# A Minibinder Against a Bacterial DUF2262 Protein

The surface that the binder covered on its target, a bacterial DUF2262 domain-containing protein, had two main parts: a set of strands bearing aromatic side chains, and neighbouring loops rich in aspartate. All structures and effects on binding described here were computed by a structure prediction model, and none was measured in a laboratory.

Target sequence: MTLSEKNTITECINKIKGAKSIKIGRAADLVWIAMKGIDGKDYALHMQTFFRFCNIEEVLITDMDKYQPISPMTETENFNWDVKGNNLFDKWCDDFNKNFSDNIVIKSIEINNFGDLKIKFSNSITLDVFVDTTSNDECWRFFVWHGKERHLVITGRGIQCREDNVSE

Starting minibinder, 63 residues: NIDRLRRLVEILYEEAVRYVNIRIFSSSGRRRRPFSIDNFDEEDLKELIEILREYIAHDFPER

A long binder loop lay against the target's loops, with its Arg32 to Phe40 stretch meeting target Asp29, Trp81 and Asp82. The binder's third helix crossed the strands, presenting Glu47, Ile51, Glu54 and Tyr55. Each step edited the parent sequence, meaning the best design so far, and was compared with it.

## The long loop and its neighbours

Step 1 combined p.Arg32His, p.Asn39Trp, p.Ile51Leu and p.Tyr55Gln, and came out far behind in the prediction. In the parent sequence, Arg32 had formed a salt bridge with target Asp29, Asn39 had hydrogen-bonded to target Asp82, and Ile51 and Tyr55 had both leaned on target His46. The variant could not be placed reliably, so its contacts were unknown, and no single edit could be blamed.

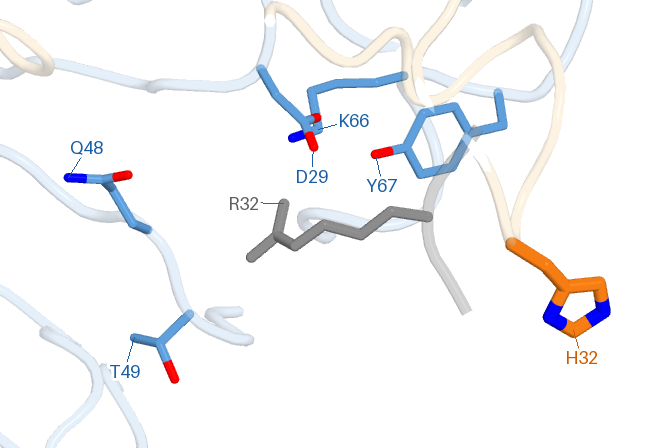
The p.Arg32His variant is overlaid on the parent pose near target Asp29, Gln48 and Lys66, with the old side chain gray, the new one orange and target residues blue. Here and below, any dashes link polar atoms that lie close in one sampled model; the discussion ignores those that don't recur across predictions.

Step 2 made one edit, p.Arg33Trp, which also fell far behind. Binder Arg33 had rested against target Tyr67 and Trp81, whereas the variant had no dependable placement. Arginine can bend to lie along aromatic rings, and a rigid, bulky indole may not have fitted the same space.

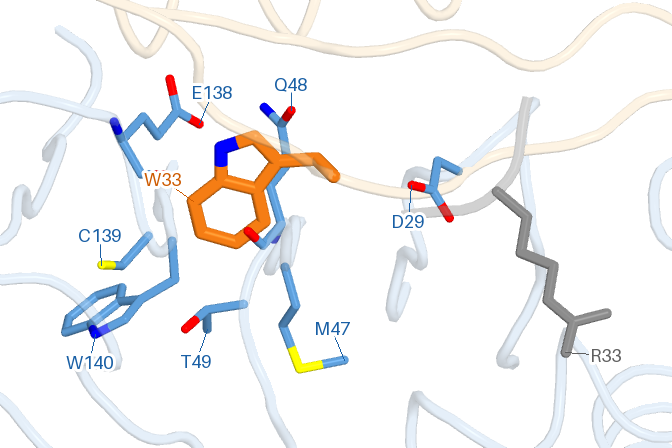
The p.Arg33Trp variant is overlaid on the parent pose, with target Asp29, Gln48 and Trp140.

In step 3, p.Arg23Glu, p.Arg32Gln, p.Arg33Glu and p.Pro34Leu left the design far behind in the prediction. Binder Arg23 and Pro34 had made backbone hydrogen bonds to target Gln48 and Trp81, respectively, and no trustworthy arrangement emerged after the edits. Trading arginines for acidic or neutral residues removed Asp29's salt-bridge partner and plausibly made the loop a poorer match for an acidic surface.

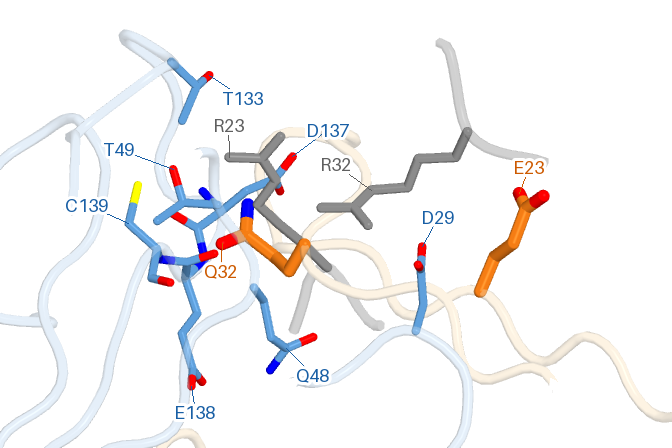
Edits p.Arg32Gln and p.Arg23Glu are overlaid on the parent pose near target Asp29, Gln48 and Asp137.

## The loop and the third helix together

Step 4 introduced p.Arg23His, p.Phe35Ser, p.Glu54Phe and p.His58Gln, and came out behind. Binder His23 only grazed target Gln48, while Ser35 kept target Trp81 and Asp82 but lost Ala28. Binder Glu54 had lain against target Phe143 and Trp145 and hydrogen-bonded to His146. Phenylalanine, whose side chain cannot make those bonds, met target Arg150 and His151 instead, and binder Gln58 found no lasting partner.

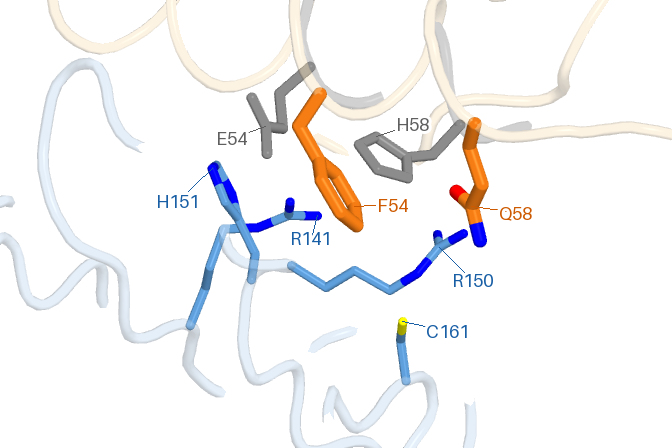
Edits p.Glu54Phe and p.His58Gln appear near target Arg150 and His151, with the parent binder overlaid on the new pose.

With p.Ser28Arg, p.Phe35Thr, p.Ser36Ala and p.His58Thr, step 5 finished about level with the parent sequence, which was retained. Binder Arg28 gained a salt bridge to target Asp132 and a hydrogen bond to the Gln48 backbone, while binder Arg32 lost its own bond there. Thr35 kept only target Trp81, and Thr58 touched target Arg150 and His151. Ala36 preserved the bond to target Asp82, since it came from the binder's backbone. Gains and losses may have cancelled.

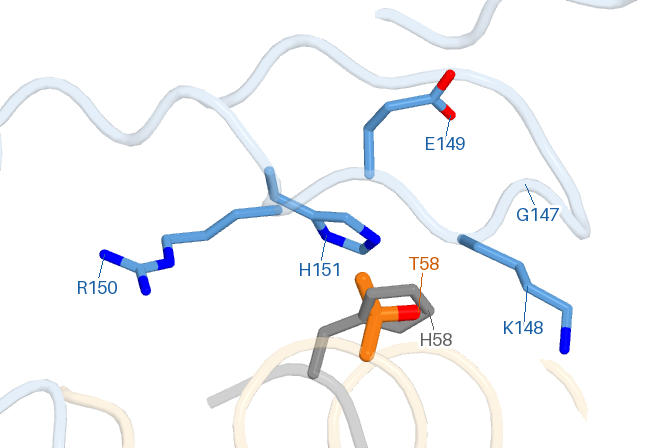
Edit p.His58Thr is shown beside the target segment from Gly147 to His151.

Step 6, comprising p.Arg32Ala, p.Phe40Tyr, p.Leu48Ala and p.Glu54Asp, trailed in the prediction. Neither new alanine held a consistent contact, so the salt bridge to target Asp29 was gone. Binder Asp54 still touched target Trp145 but no longer bonded to His146, suggesting that reach mattered as well as charge. A new hydrogen bond from binder Tyr40 to the backbone of target Ala28 did not make up the difference.

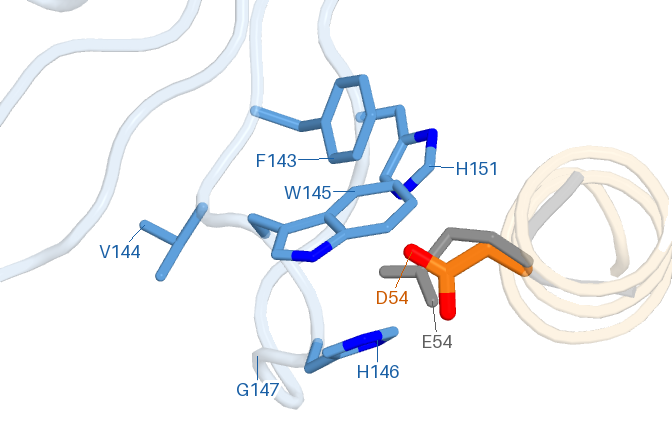
Edit p.Glu54Asp is shown with target Phe143, Trp145 and His146.

Step 7 brought p.Asn21Gln, p.Glu54Leu, p.Tyr55Leu and p.Arg63Gln, and ended far behind. Binder Leu54 retained only target Phe143. Tyr55 had fitted among target Leu30, His46, Arg141 and Phe143, hydrogen-bonding to His46, but Leu55 reached only Arg141. Binder Gln21 brushed the surface, and position 63 remained uninvolved. The leucines were the likelier cause, since they offered no polar groups to a patch that included histidines.

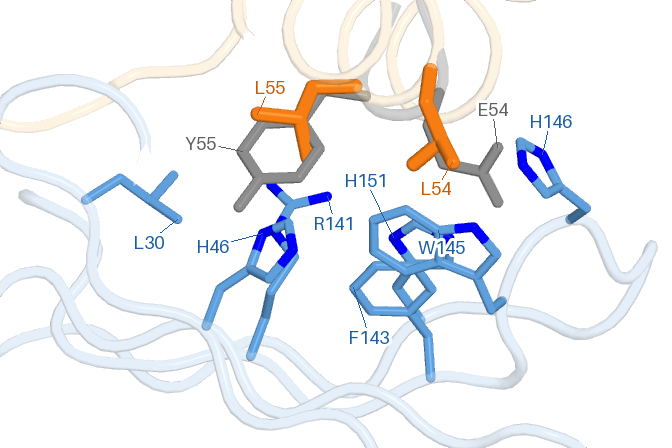
Edits p.Glu54Leu and p.Tyr55Leu are shown with target His46, Arg141, Phe143 and His146.

The edits of step 8, p.Arg30Lys, p.Arg33Lys, p.Phe35Val and p.Asp44Thr, put the design far behind in the prediction. Binder Arg30 had lacked a regular partner, but Arg33 and Phe35 had both touched target Trp81, and Asp44 had paired with target Lys84. The variant's position was too uncertain to interpret. Preserving charge at 33 and hydrophobic character at 35 was not enough in this combination.

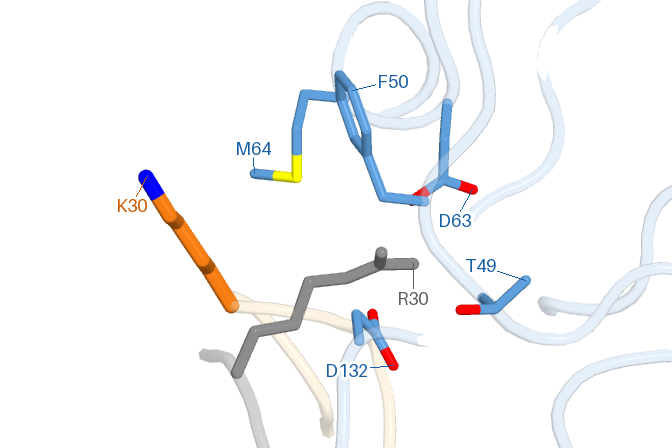
Edit p.Arg30Lys is overlaid on the parent pose near target Asp63, Met64 and Asp132.

Step 9 tested p.Glu54Tyr alone, and it came out far behind. No reliable binding arrangement was predicted to replace the one in which Glu54 bonded to target His146. This isolated position 54 as sensitive: glutamate's slim stem and hydrogen-bonding tip probably suited the site better than a large ring, despite the aromatic neighbours.

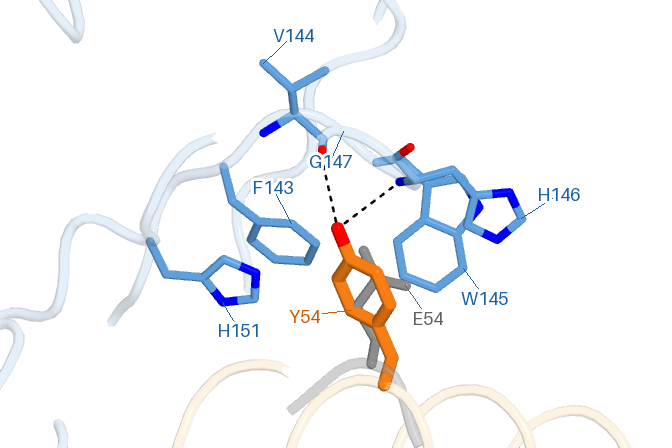
Edit p.Glu54Tyr is shown near target Phe143, Trp145 and His146.

In step 10, p.Ile24Arg, p.Ile51Leu, p.Glu54Asn and p.Tyr55Gln together landed behind the parent sequence. Binder Arg24 lost the backbone bond to target Gln48, and Leu51 kept target His46 while exchanging Trp145 for Leu30. Asn54 touched only target Trp145, and Gln55 only target Arg141. Although both amides can form hydrogen bonds, neither reproduced those of the longer residue it replaced.

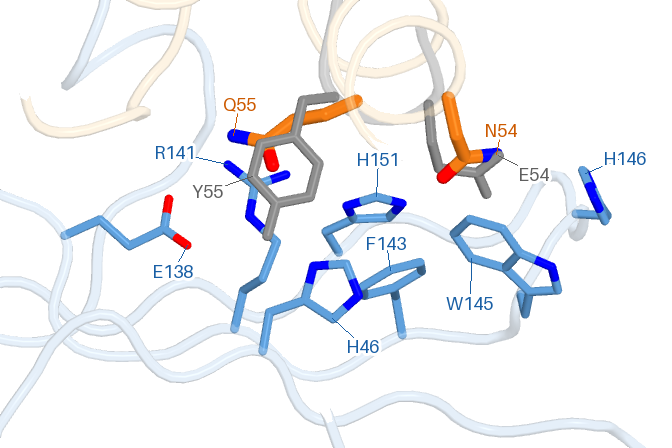
Edits p.Glu54Asn and p.Tyr55Gln are shown with target His46, Arg141 and Trp145.

## The second helix and its flanking loops

Step 11 combined p.Ile22Gln, p.Ser28Ala, p.Arg30Lys and p.Asp44Glu, and came out ahead in the prediction. Binder Gln22 lightly touched a polar patch around target Asn136, Ala28 had no consistent partner, and Lys30 now lay against target Asp137. Glu44 stayed on target Lys84 without the former salt bridge.

Elsewhere, binder Phe25 gained contact with target Leu30 and a backbone bond to Gln48, and binder Arg33 gained a backbone bond to target Tyr67, although Phe40 left target Asp82. The benefit may have come from a resettling of this region, but it could not be assigned to one edit. All four were carried into the new parent sequence.

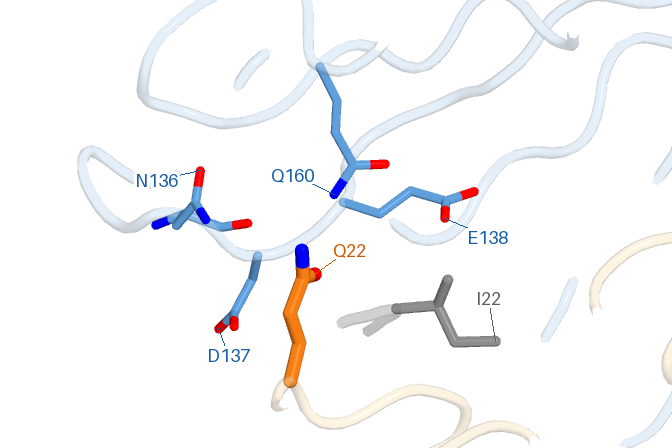
Edit p.Ile22Gln appears near target Asn136, Asp137, Glu138 and Gln160, with the earlier binder overlaid on the new pose.

Step 12 made one edit, p.Pro34Thr, and moved ahead of that new parent sequence. Threonine kept proline's backbone hydrogen bond to target Trp81, so local contacts did not explain the result. Farther away, binder Ser27 gained hydrogen bonds with target Asp29, while Arg32 let go of target Gln48 and Arg33 lost its bond to target Tyr67. Removing proline's ring may have freed the loop to seat the second helix differently. Thr34 was carried forward.

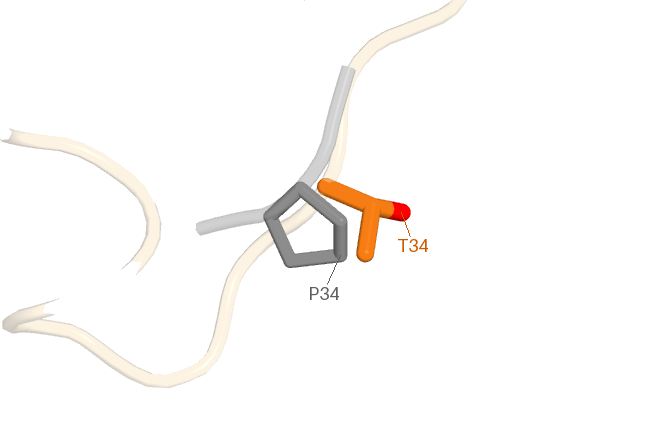
Edit p.Pro34Thr is shown with no target residue near enough to be drawn.

Step 13 applied p.Arg23Ala, p.Phe25Leu, p.Arg31Leu and p.Phe40Asp, and dropped far behind in the prediction. In the parent sequence, Arg23 had paired with target Asp137, and Arg31 with target Asp63 and Asp132. Both phenylalanines had rested on target Ala28. Afterwards, Ala23 merely skimmed target Glu138, and the other new residues held no persistent contacts. The binder shifted and lost its Ser27 bonds, consistent with the removal of both charged and hydrophobic anchors.

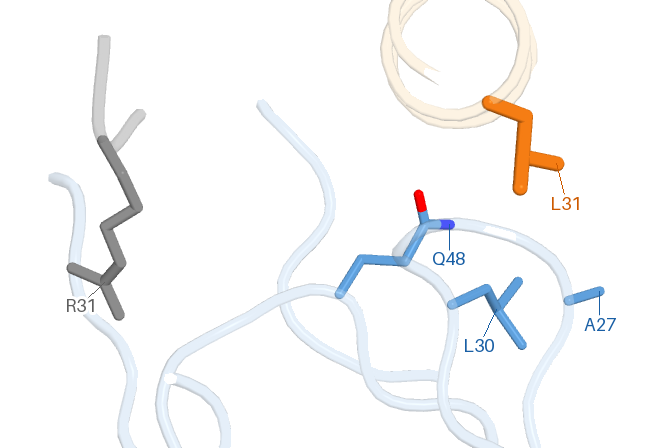
Edit p.Arg31Leu appears with target Ala27, Leu30 and Gln48, with the parent binder overlaid on the new pose.

## The ends of the third helix

In step 14, p.His58Asp alone came out far behind. Binder His58 had hydrogen-bonded to the backbone of target Gly147 and touched Lys148 and His151. Asp58 formed salt bridges with target Arg150 and Arg162, but across the interface binder Phe25 lost its hold on target Leu30 and Gln48, and Ser27 lost a backbone bond to target Asp29. An attractive local pairing may have drawn the binder away from a better overall fit.

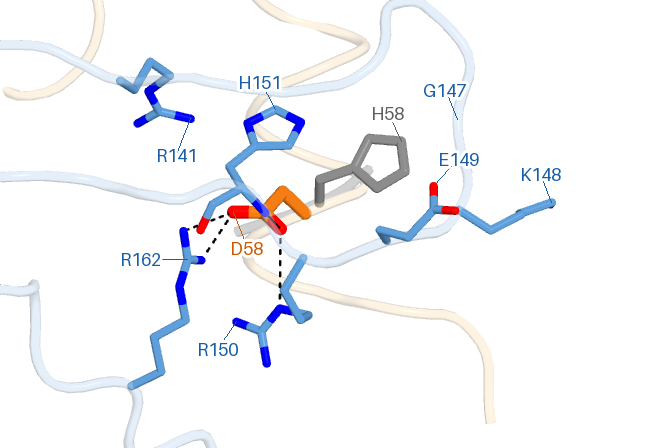
Edit p.His58Asp is shown with target Gly147, Arg150, His151 and Arg162.

Step 15, p.Glu47Gln, finished behind in the prediction. Like the glutamate, binder Gln47 lay against target Ala27 and Trp32, but it lacked the hydrogen bond to Trp32. The bonds from binder Ser27 to target Asp29 also disappeared. With size nearly unchanged, a reasonable inference was that the carboxylate made a better acceptor for the indole NH.

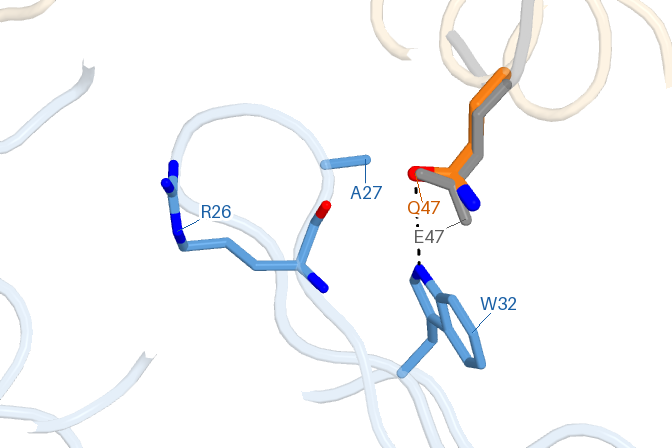
Edit p.Glu47Gln is shown beside target Arg26, Ala27 and Trp32.

Step 16 joined p.Ser26Asp, p.Glu44Thr, p.His58Asp and p.Glu62Arg, and fell far behind. Binder Ser26 had made backbone bonds to target Asp29 and Gln48, which Asp26 lost, perhaps through repulsion between the acids. Thr44 scarcely reached target Lys84, and position 62 stayed free. Asp58 again paired with target Arg150 and Arg162, while the binder shifted and its Phe25 contacts were lost.

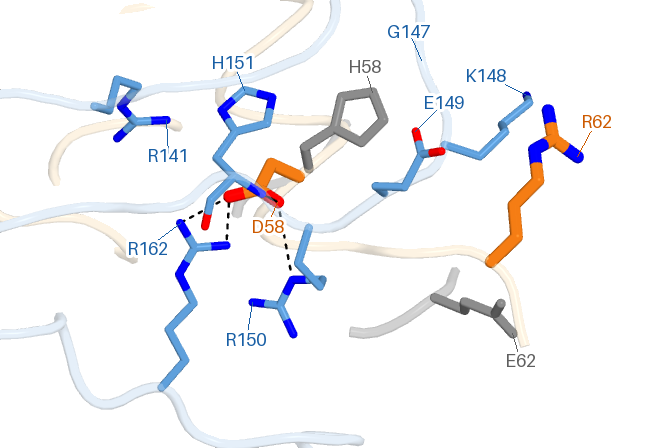
Edits p.His58Asp and p.Glu62Arg are shown with target Arg150, His151 and Arg162.

## The interface as a whole

The best design was that of step 12, which came out far ahead of the start in the prediction. It carried p.Ile22Gln, p.Ser28Ala, p.Arg30Lys, p.Pro34Thr and p.Asp44Glu.

Final sequence: NIDRLRRLVEILYEEAVRYVNQRIFSSAGKRRRTFSIDNFDEEELKELIEILREYIAHDFPER

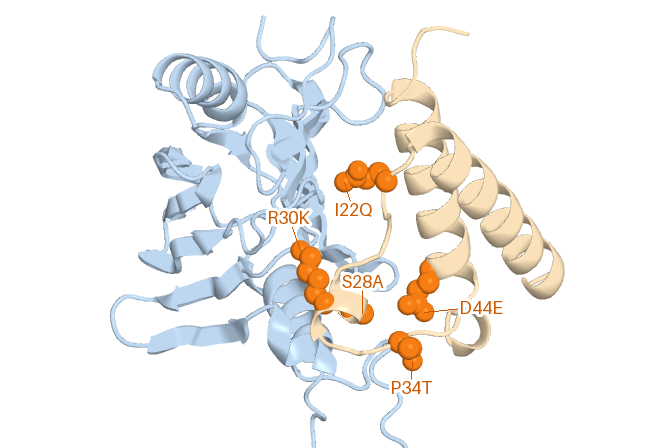
The final complex is shown with the target pale blue, the binder pale orange and the side chains that differ from the start as orange spheres.

In this confidently modelled complex, binder Arg23, Lys30 and Arg31 formed salt bridges with target aspartates, and binder Ala28 nestled against target Asp29, Tyr67 and Trp81. The predictions favored designs that kept this region basic, with small residues at 26 to 28 beside target Asp29. They also favored threonine over proline at binder position 34 and arginine over tryptophan at 33. Binder Phe25, Phe35 and Phe40 gathered around target Ala28, though none was tested alone.

On the binder's third helix, the predictions favored glutamate at 47 for target Trp32, glutamate at 54 for target His146, and histidine over aspartate at 58. Combined edits also pointed to keeping Ile51 and Tyr55 against target His46. The changes to avoid, on this computed evidence, were acids near the target's acidic loops, shorter, nonpolar or aromatic replacements for Glu54, and new salt bridges at the rim that came at the expense of contacts elsewhere.